# Substitutions in a nanobody directed at a HicB antitoxin

The target is a type II toxin-antitoxin system HicB family antitoxin from Psychrilyobacter.

Target sequence: MKNIYIYPAIFSYANDNDDNDDILVEFPNLDGVFTFGTRPKEAYYKAKNCLESYLYRMEERGKIIPEPPKKNDIKLKENQVIEMIKVNMNLVRDEIHNKAV

Starting nanobody, numbered sequentially along the chain: QVQLQESGGGLVQAGGSLRLSCAASGTISIIDMMGWYRQAPGKEREFVATININGRTVYADSVKGRFTISRDNAKNTVYLQMNSLKPEDTAVYYCAVLLKGGYIVDYWGQGTQVTVSS

Predicted starting complex, target first:
């Protein structure tokens, strides 16, 4: 069972400071896996949690988890940056087990 | 304790348009993201579109440029305008509420059938 997953996430910032701003975070190759945060640090942690939930659900169901794309193959728009999100599934599985008890 | 009721489905010819509505009721103060998923026969339910309380939208690649999600916060209602419909858009469309990001759906509607004939 794989314990460490590293996936690129695309952070899309609004062009203006409308409101301090929904930062959209999407995971290439993981359709429907995304979140919003209002600041980069919050958006990062919400994205990590979203990826953790996705990975746990895929493992629980015995589904094939898509491989991350190569960072260099990702085409970014002007308002976008890439962050690499690392997940330790041992910690995720332990946390879920403790809540269930 | 959110209840979702979809409406607006039906039969339409390819190239046509439909507009779906989903009204939310109950504990509406907890609602942030609302969206649409769809399920074709023999396939898994797939993401279509979401909109958050601030109006930011996300679309599946297969519907970008053809579908538009919108929201009326005063009515707690989300709409999906579906243009340039294709037979592969045929599915049951489900309204969804997401409280914690875009993967885990917390509340589902009952679904409304959309059928696109060639």
């Amino acid at each position: 069972m794989k314990n460490i997953y590293i996936y690129p996430a695309i952070f899309s910032y609004a062009n203006d400071n409308d409101d301090n701003d929904d930062i959209l975070v999407e995971f290439p190759n993981l359709d429907g896996v995304f979140t919003f945060g209002t600041r980069p640090k919050e958006a990062y942690y919400k994205a990590k949690n979203c990826l953790e939930s996705y990975l746990y659900r895929m493992e629980e169901r015995g589904k094939i988890i898509p491989e991350p794309p190569k960072k260099n193959d990702i085409k970014l728009k002007e308002n976008q940056v890439i962050e690499m999100i690392k997940v330790n599934m041992n910690l995720v599985r332990d946390e879920i087990h403790n809540k269930a008890v | 304790q959110v209840q979702l009721q979809e409406s607006g489905g039906g039969l339409v010819q390819a190239g046509g348009s439909l507009r779906l509505s989903c009204a939310a009721s109950g504990t509406i103060s907890i609602i942030d993201m609302m969206g649409w998923y769809r399920q074709a026969p023999g396939k898994e339910r797939e993401f279509v579109a979401t909109i958050n309380i601030n109006g930011r939208t996300v679309y599946a690649d297969s519907v970008k440029g053809r579908f538009t999600i919108s929201r009326d916060n005063a009515k707690n209602t989300v709409y999906l305008q579906m243009n340039s419909l294709k037979p592969e858009d045929t599915a049951v469309y489900y309204c969804a509420v997401l409280l914690k990001g875009g993967y885990i759906v917390d509340y589902w509607g009952q679904g409304t059938q959309v059928t696109v004939s060639s």

Every structure and binding effect described here is a computational prediction rather than a measurement.

## N54Q

The N54Q variant is predicted to bind the target less well than the starting nanobody. N54, in the binder's CDR2, rests against target D22 and hydrogen bonds to it. Glutamine offers the same amide on a longer side chain, yet it makes no lasting contact, and the pose shifts. The extra length probably misplaces the amide. The starting design remains the parent sequence.

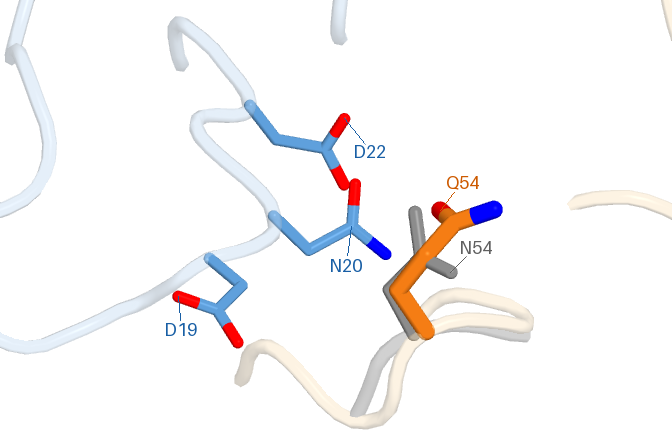
N54Q beside target D19, N20 and D22, with the old side chain gray, the new one orange and target residues blue. Throughout, dashed lines are the polar contacts of just the one model drawn; a bond that most other predictions lack is treated as absent in the text.

## I104T

The I104T variant has predicted binding on par with that of the parent sequence. In CDR3, isoleucine lies against S53 of a target helix, a contact the smaller threonine gives up. The pose shifts, adding a salt bridge from binder E44 to target R61 and packing between binder Y103 and target N49, which may offset the loss. The substitution is not retained.

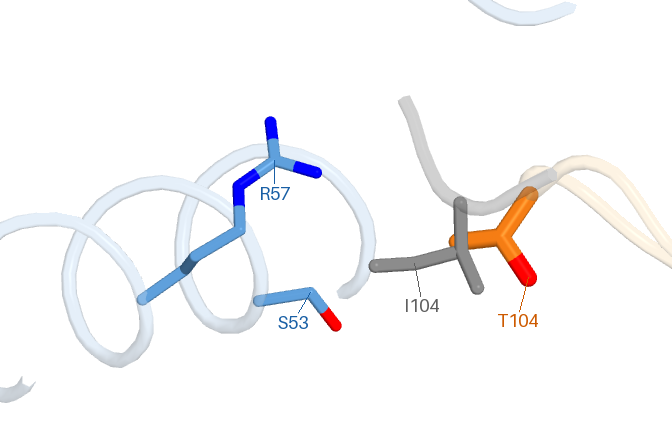
I104T with target S53 and R57.

## G102W

G102W yields what is modelled as a looser binder than the parent sequence. The backbone of this CDR3 glycine hydrogen bonds to the backbone of F34, in a target strand. With tryptophan, no reliable pose emerges. Such close pairing plausibly leaves little room for a side chain, so G102 stays.

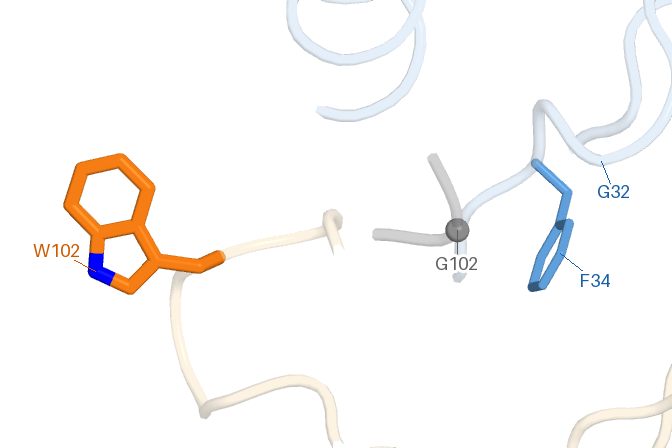
G102W laid onto the earlier design's pose, with target G32 and F34.

## K100M

Carrying K100M, the predicted complex appears more stable than that of the parent sequence. Neither lysine nor methionine makes a persistent target contact from this CDR3 position, so the contacts do not explain the gain. Removing a positive charge may help. This design becomes the parent sequence.

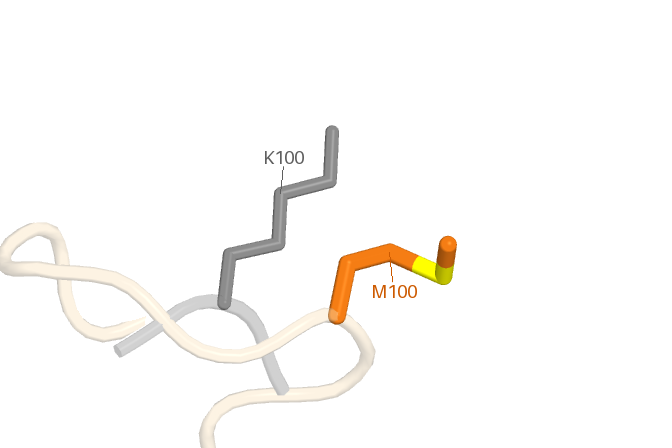
K100M, with no target residue near enough to be drawn.

## T50V

With T50V, predicted binding improves. Both residues pack from CDR2 against target F34, but valine replaces a hydroxyl with a methyl group, probably a better partner for an aromatic ring. Elsewhere, binder R56 gains a salt bridge to target D22, while binder M100 now lies against target K46 and hydrogen bonds through its backbone to target T35. V50 is carried forward alongside M100.

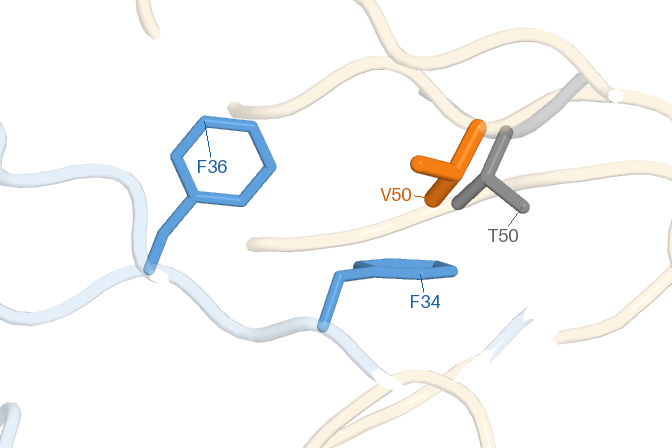
T50V with target F34 and F36.

## V58S+I104L

The V58S+I104L variant is expected to bind the target better than the parent sequence. In CDR2, V58 packs against target L24, F34 and F36; serine trades these contacts for a hydrogen bond to target E26. In CDR3, leucine covers target N49, C50 and S53, as isoleucine does in the parent sequence.

Binder R56 also gains a hydrogen bond to the target's S12 backbone, and binder L98 and Y103 settle against target F34 and G32, respectively. Neither substitution can be credited alone, and both enter the parent sequence.

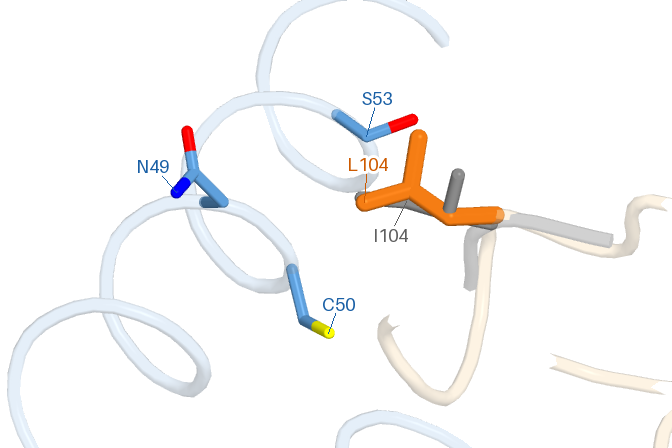
I104L with target N49, C50 and S53.

## L98S

For the L98S variant, computed binding is much weaker than that of the parent sequence. Leucine in CDR3 packs against target F34, and with serine the complex has no dependable pose. A small polar residue presumably cannot supply the same hydrophobic cover for the ring. L98 is kept.

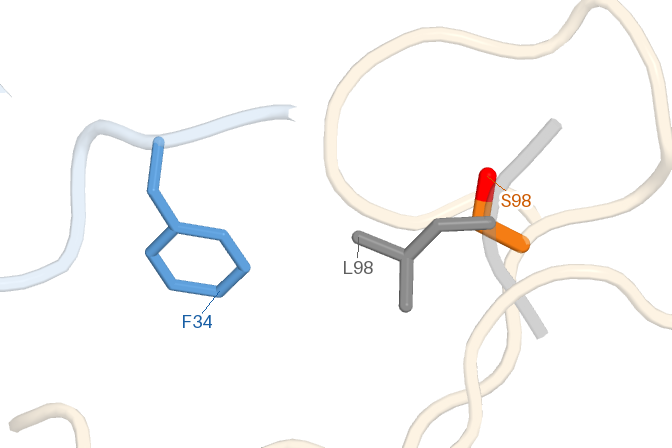
L98S with target F34.

## M33F+R56P

M33F+R56P is predicted to make a far looser binder. M33, in CDR1, contacts target F36. R56, in CDR2, forms a salt bridge with target D22, hydrogen bonds to the backbones of S12 and D22, and packs against A14, D22 and F36.

No pose can be assigned with confidence to the variant. Proline lacks arginine's charge and hydrogen-bond donors, and phenylalanine is more rigid than methionine, so either could be responsible. Neither is retained.

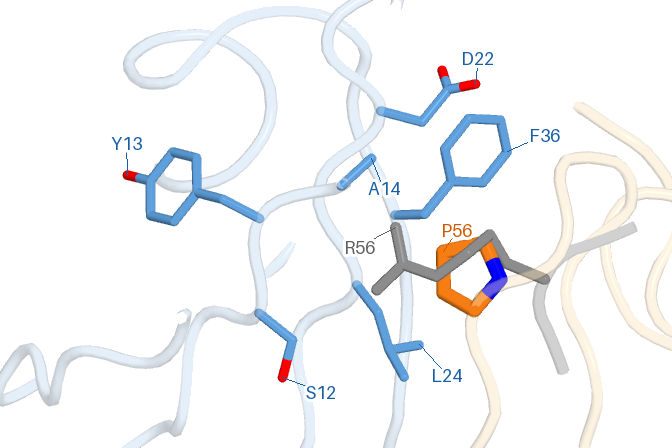
R56P with target S12, Y13, A14, D22, L24 and F36.

## Y103S

Carrying Y103S, the modelled complex appears much less stable. This CDR3 tyrosine spans target G32 and V33 and the helical residues S53, Y54 and R57, and its backbone hydrogen bonds to S53. Serine only grazes the area, and packing is also lost between binder L104 and target N49 and between binder E44 and target R61. The site seems to need the ring's broad surface, and Y103 stays.

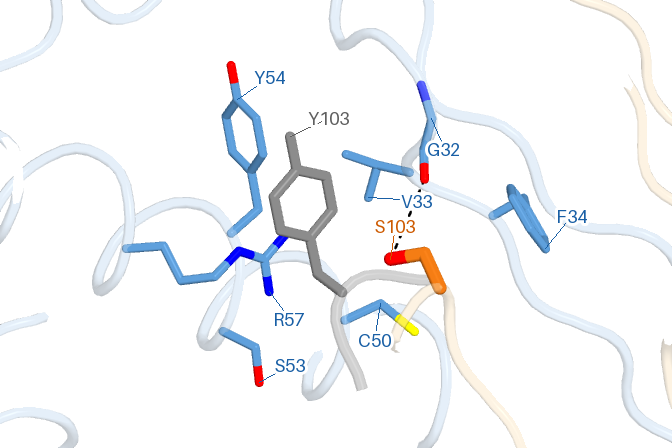
Y103S with target G32, V33, F34, C50, S53, Y54 and R57.

## R56Y

With R56Y, predicted binding weakens sharply. Tyrosine preserves arginine's packing against target A14, D22 and F36, but loses the salt bridge and the hydrogen bonds to the target backbone. Binder M100 and Y103 shed some packing too. Bulk alone appears insufficient here, which points to the value of arginine's guanidinium group. The parent sequence is unchanged.

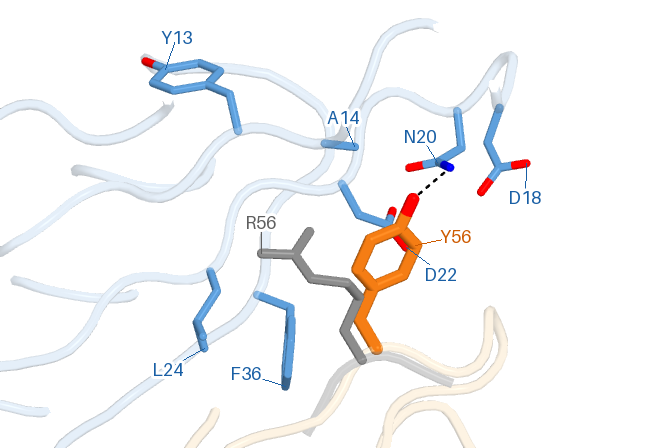
R56Y with target Y13, A14, D18, N20, D22, L24 and F36.

## V50D+R56K

The V50D+R56K variant is predicted to bind far worse. The nanobody adopts a different pose, in which its D50 forms a salt bridge with target R61 instead of packing against F34. Binder K56, though still positive, holds none of arginine's contacts. A charge beside the aromatic ring is probably unfavorable, and lysine donates hydrogen bonds less extensively than arginine, but the two effects cannot be separated. Both substitutions are dropped.

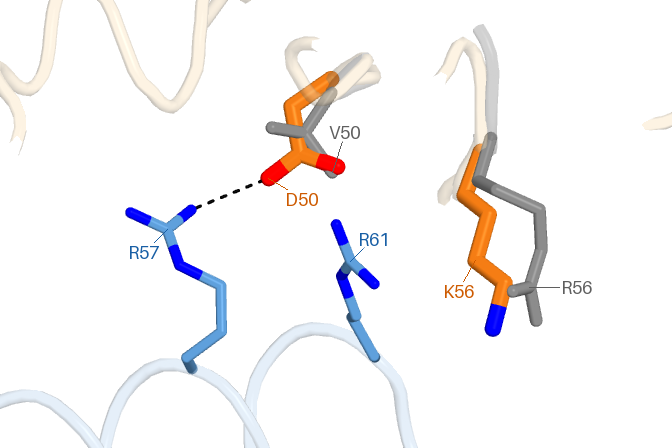
V50D+R56K with target R57 and R61, the old binder laid onto the new pose.

## G101K

The G101K variant's predicted binding falls well below that of the parent sequence. This CDR3 glycine only brushes target F34, T35 and C50, and lysine merely brushes C50. The larger change is next door, where binder M100 loses its hold on target T35 and K46; binder E44 also stops packing against target R61. Glycine may permit a loop shape that lysine disturbs, and it is kept.

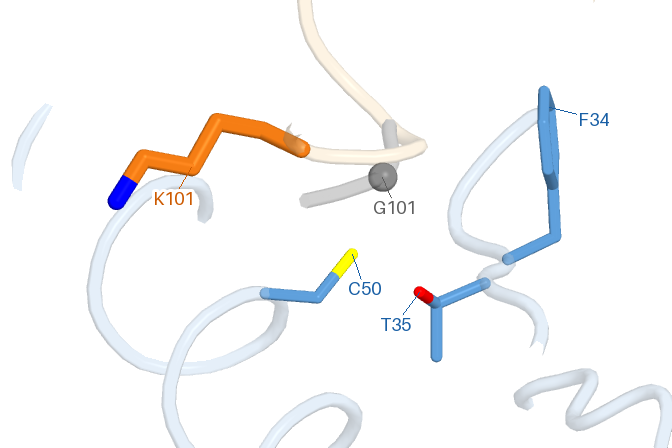
G101K with target F34, T35 and C50.

## Y103N

Y103N gives a binder computed to be much looser than the parent sequence. Asparagine packs only against target C50, abandoning the surface that tyrosine covers. The backbone hydrogen bond to target T35 passes from binder M100 to G101, and binder R56 loses its packing on target D22. As with serine, a smaller polar side chain seems unable to replace the ring. Y103 remains.

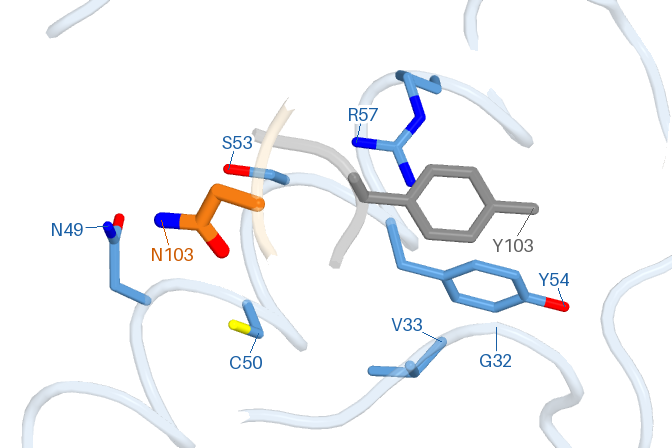
Y103N with target G32, V33, N49, C50, S53, Y54 and R57.

## N52W

Carrying N52W, the predicted complex appears less stable. In CDR2, N52 hydrogen bonds to target D22 and packs against F36. Tryptophan still touches F36, but the hydrogen bond disappears and the nanobody takes a different pose. The compact amide probably fits between these polar and aromatic partners better than an indole does, and it is retained.

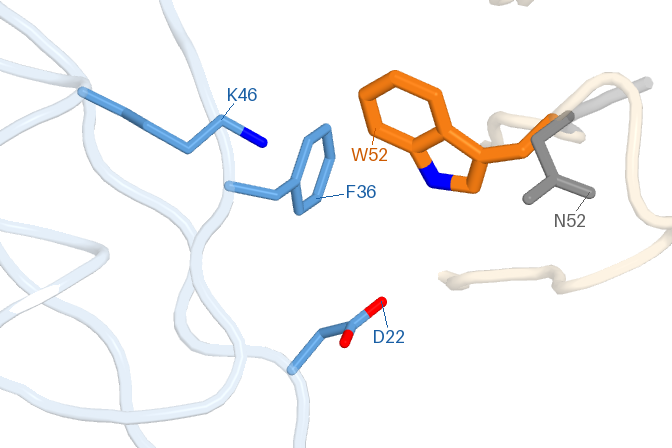
N52W with target D22, F36 and K46, the old binder laid onto the new pose.

## L99F+G102R

With L99F+G102R, predicted binding weakens greatly. In the parent CDR3, L99 lightly touches target K46 and G102 pairs with the target's F34 backbone. Neither replacement keeps a stable contact. Binder M100 also loses its hydrogen bond to target T35, and binder E44 its salt bridge to target R61. The earlier G102W result casts suspicion on G102R, although this design does not isolate it. Neither substitution is kept.

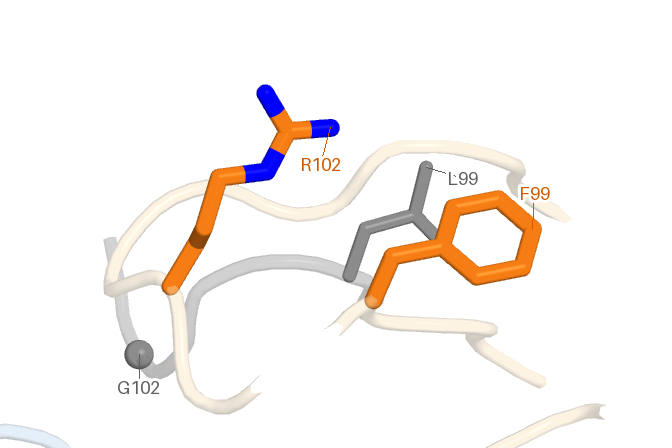
L99F+G102R, the old binder laid onto the new pose, with no target residue near enough to be drawn.

## M100R

The M100R variant is expected to bind much worse. In the parent sequence, methionine packs against target K46 and N49, and its backbone hydrogen bonds to T35. Arginine maintains none of this, and binder Y103 lifts away from target G32 and V33. Methionine now outperforms both lysine and arginine, suggesting that positive charge is unwelcome near target K46. M100 stays.

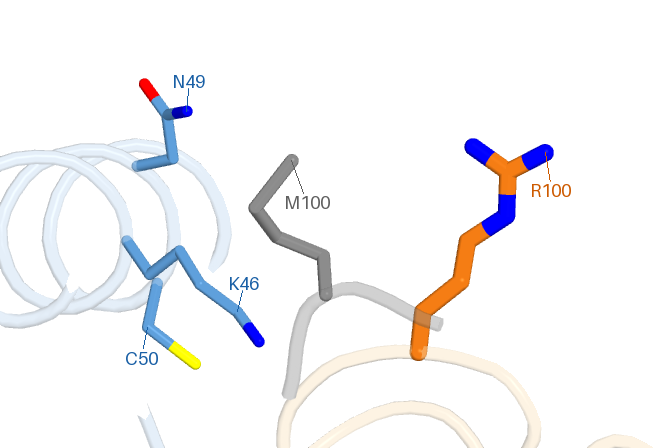
M100R with target K46, N49 and C50.

## N54H

For the N54H variant, modelled binding is weaker than that of the parent sequence. Histidine keeps asparagine's hydrogen bond and packing with target D22 and adds contacts with N20, so the local interactions do not explain the decline. The cost may lie elsewhere: despite new packing by binder M33 and S58, binder E44 separates from target R61 and binder L98 from target F34. N54 is kept.

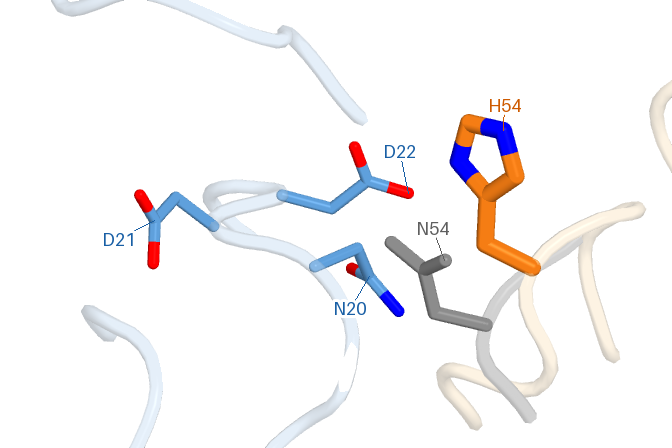
N54H with target N20, D21 and D22.

## L99W

L99W is predicted to make about as tight a binder as the parent sequence. Leucine has only a glancing contact with target K46, while the tryptophan variant hydrogen bonds to it through the binder backbone. This CDR3 side chain seems to contribute little to the interface. The substitution is not adopted.

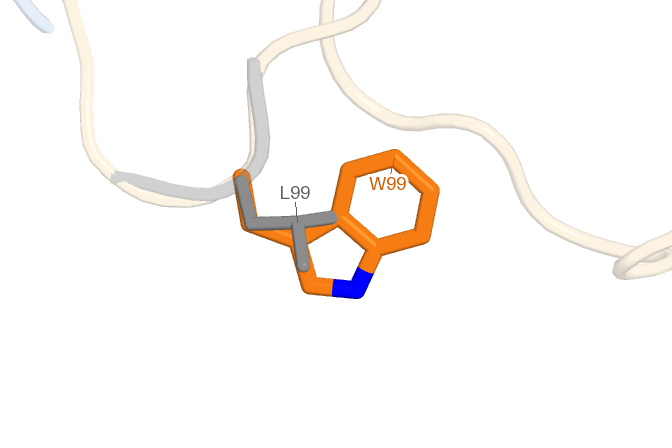
L99W, with no target residue near enough to be drawn.

## The final design

The best design carries T50V+V58S+K100M+I104L. It is predicted to bind far better than the starting nanobody, and its interface is modelled with confidence.

Final sequence: QVQLQESGGGLVQAGGSLRLSCAASGTISIIDMMGWYRQAPGKEREFVAVININGRTSYADSVKGRFTISRDNAKNTVYLQMNSLKPEDTAVYYCAVLLMGGYLVDYWGQGTQVTVSS

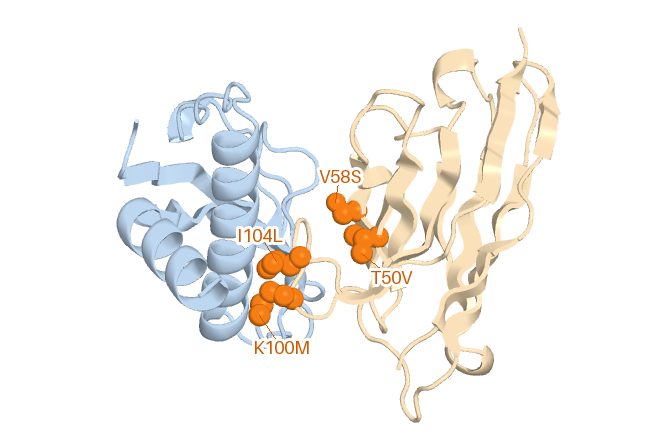
The whole final complex, with the target pale blue, the binder pale orange and side chains that differ from the start as orange spheres.

## What this target wants from a binder

The predictions favor hydrophobic cover for the target's aromatic strand residues. Binder F47, V50 and L98 meet F34, while binder M33 meets F36. Around target D22 they favor precise polar chemistry: asparagine at binder positions 52 and 54, and arginine at 56, which combines charge, hydrogen bonding and packing.

In CDR3, the models prefer glycine at 101 and 102, where the loop runs close to the target strand, uncharged methionine at 100, and the large ring of Y103 against the target helix. Binder L104 on that helix and S58 facing target E26 are favored as a pair. Framework E44 adds salt bridges to target R61 and K63, while position 99 tolerates leucine or tryptophan.

The predictions argue against small polar residues at binder positions 98 and 103, larger residues at 52, 54 and 102, positive charge at 100 and 101, and replacing R56.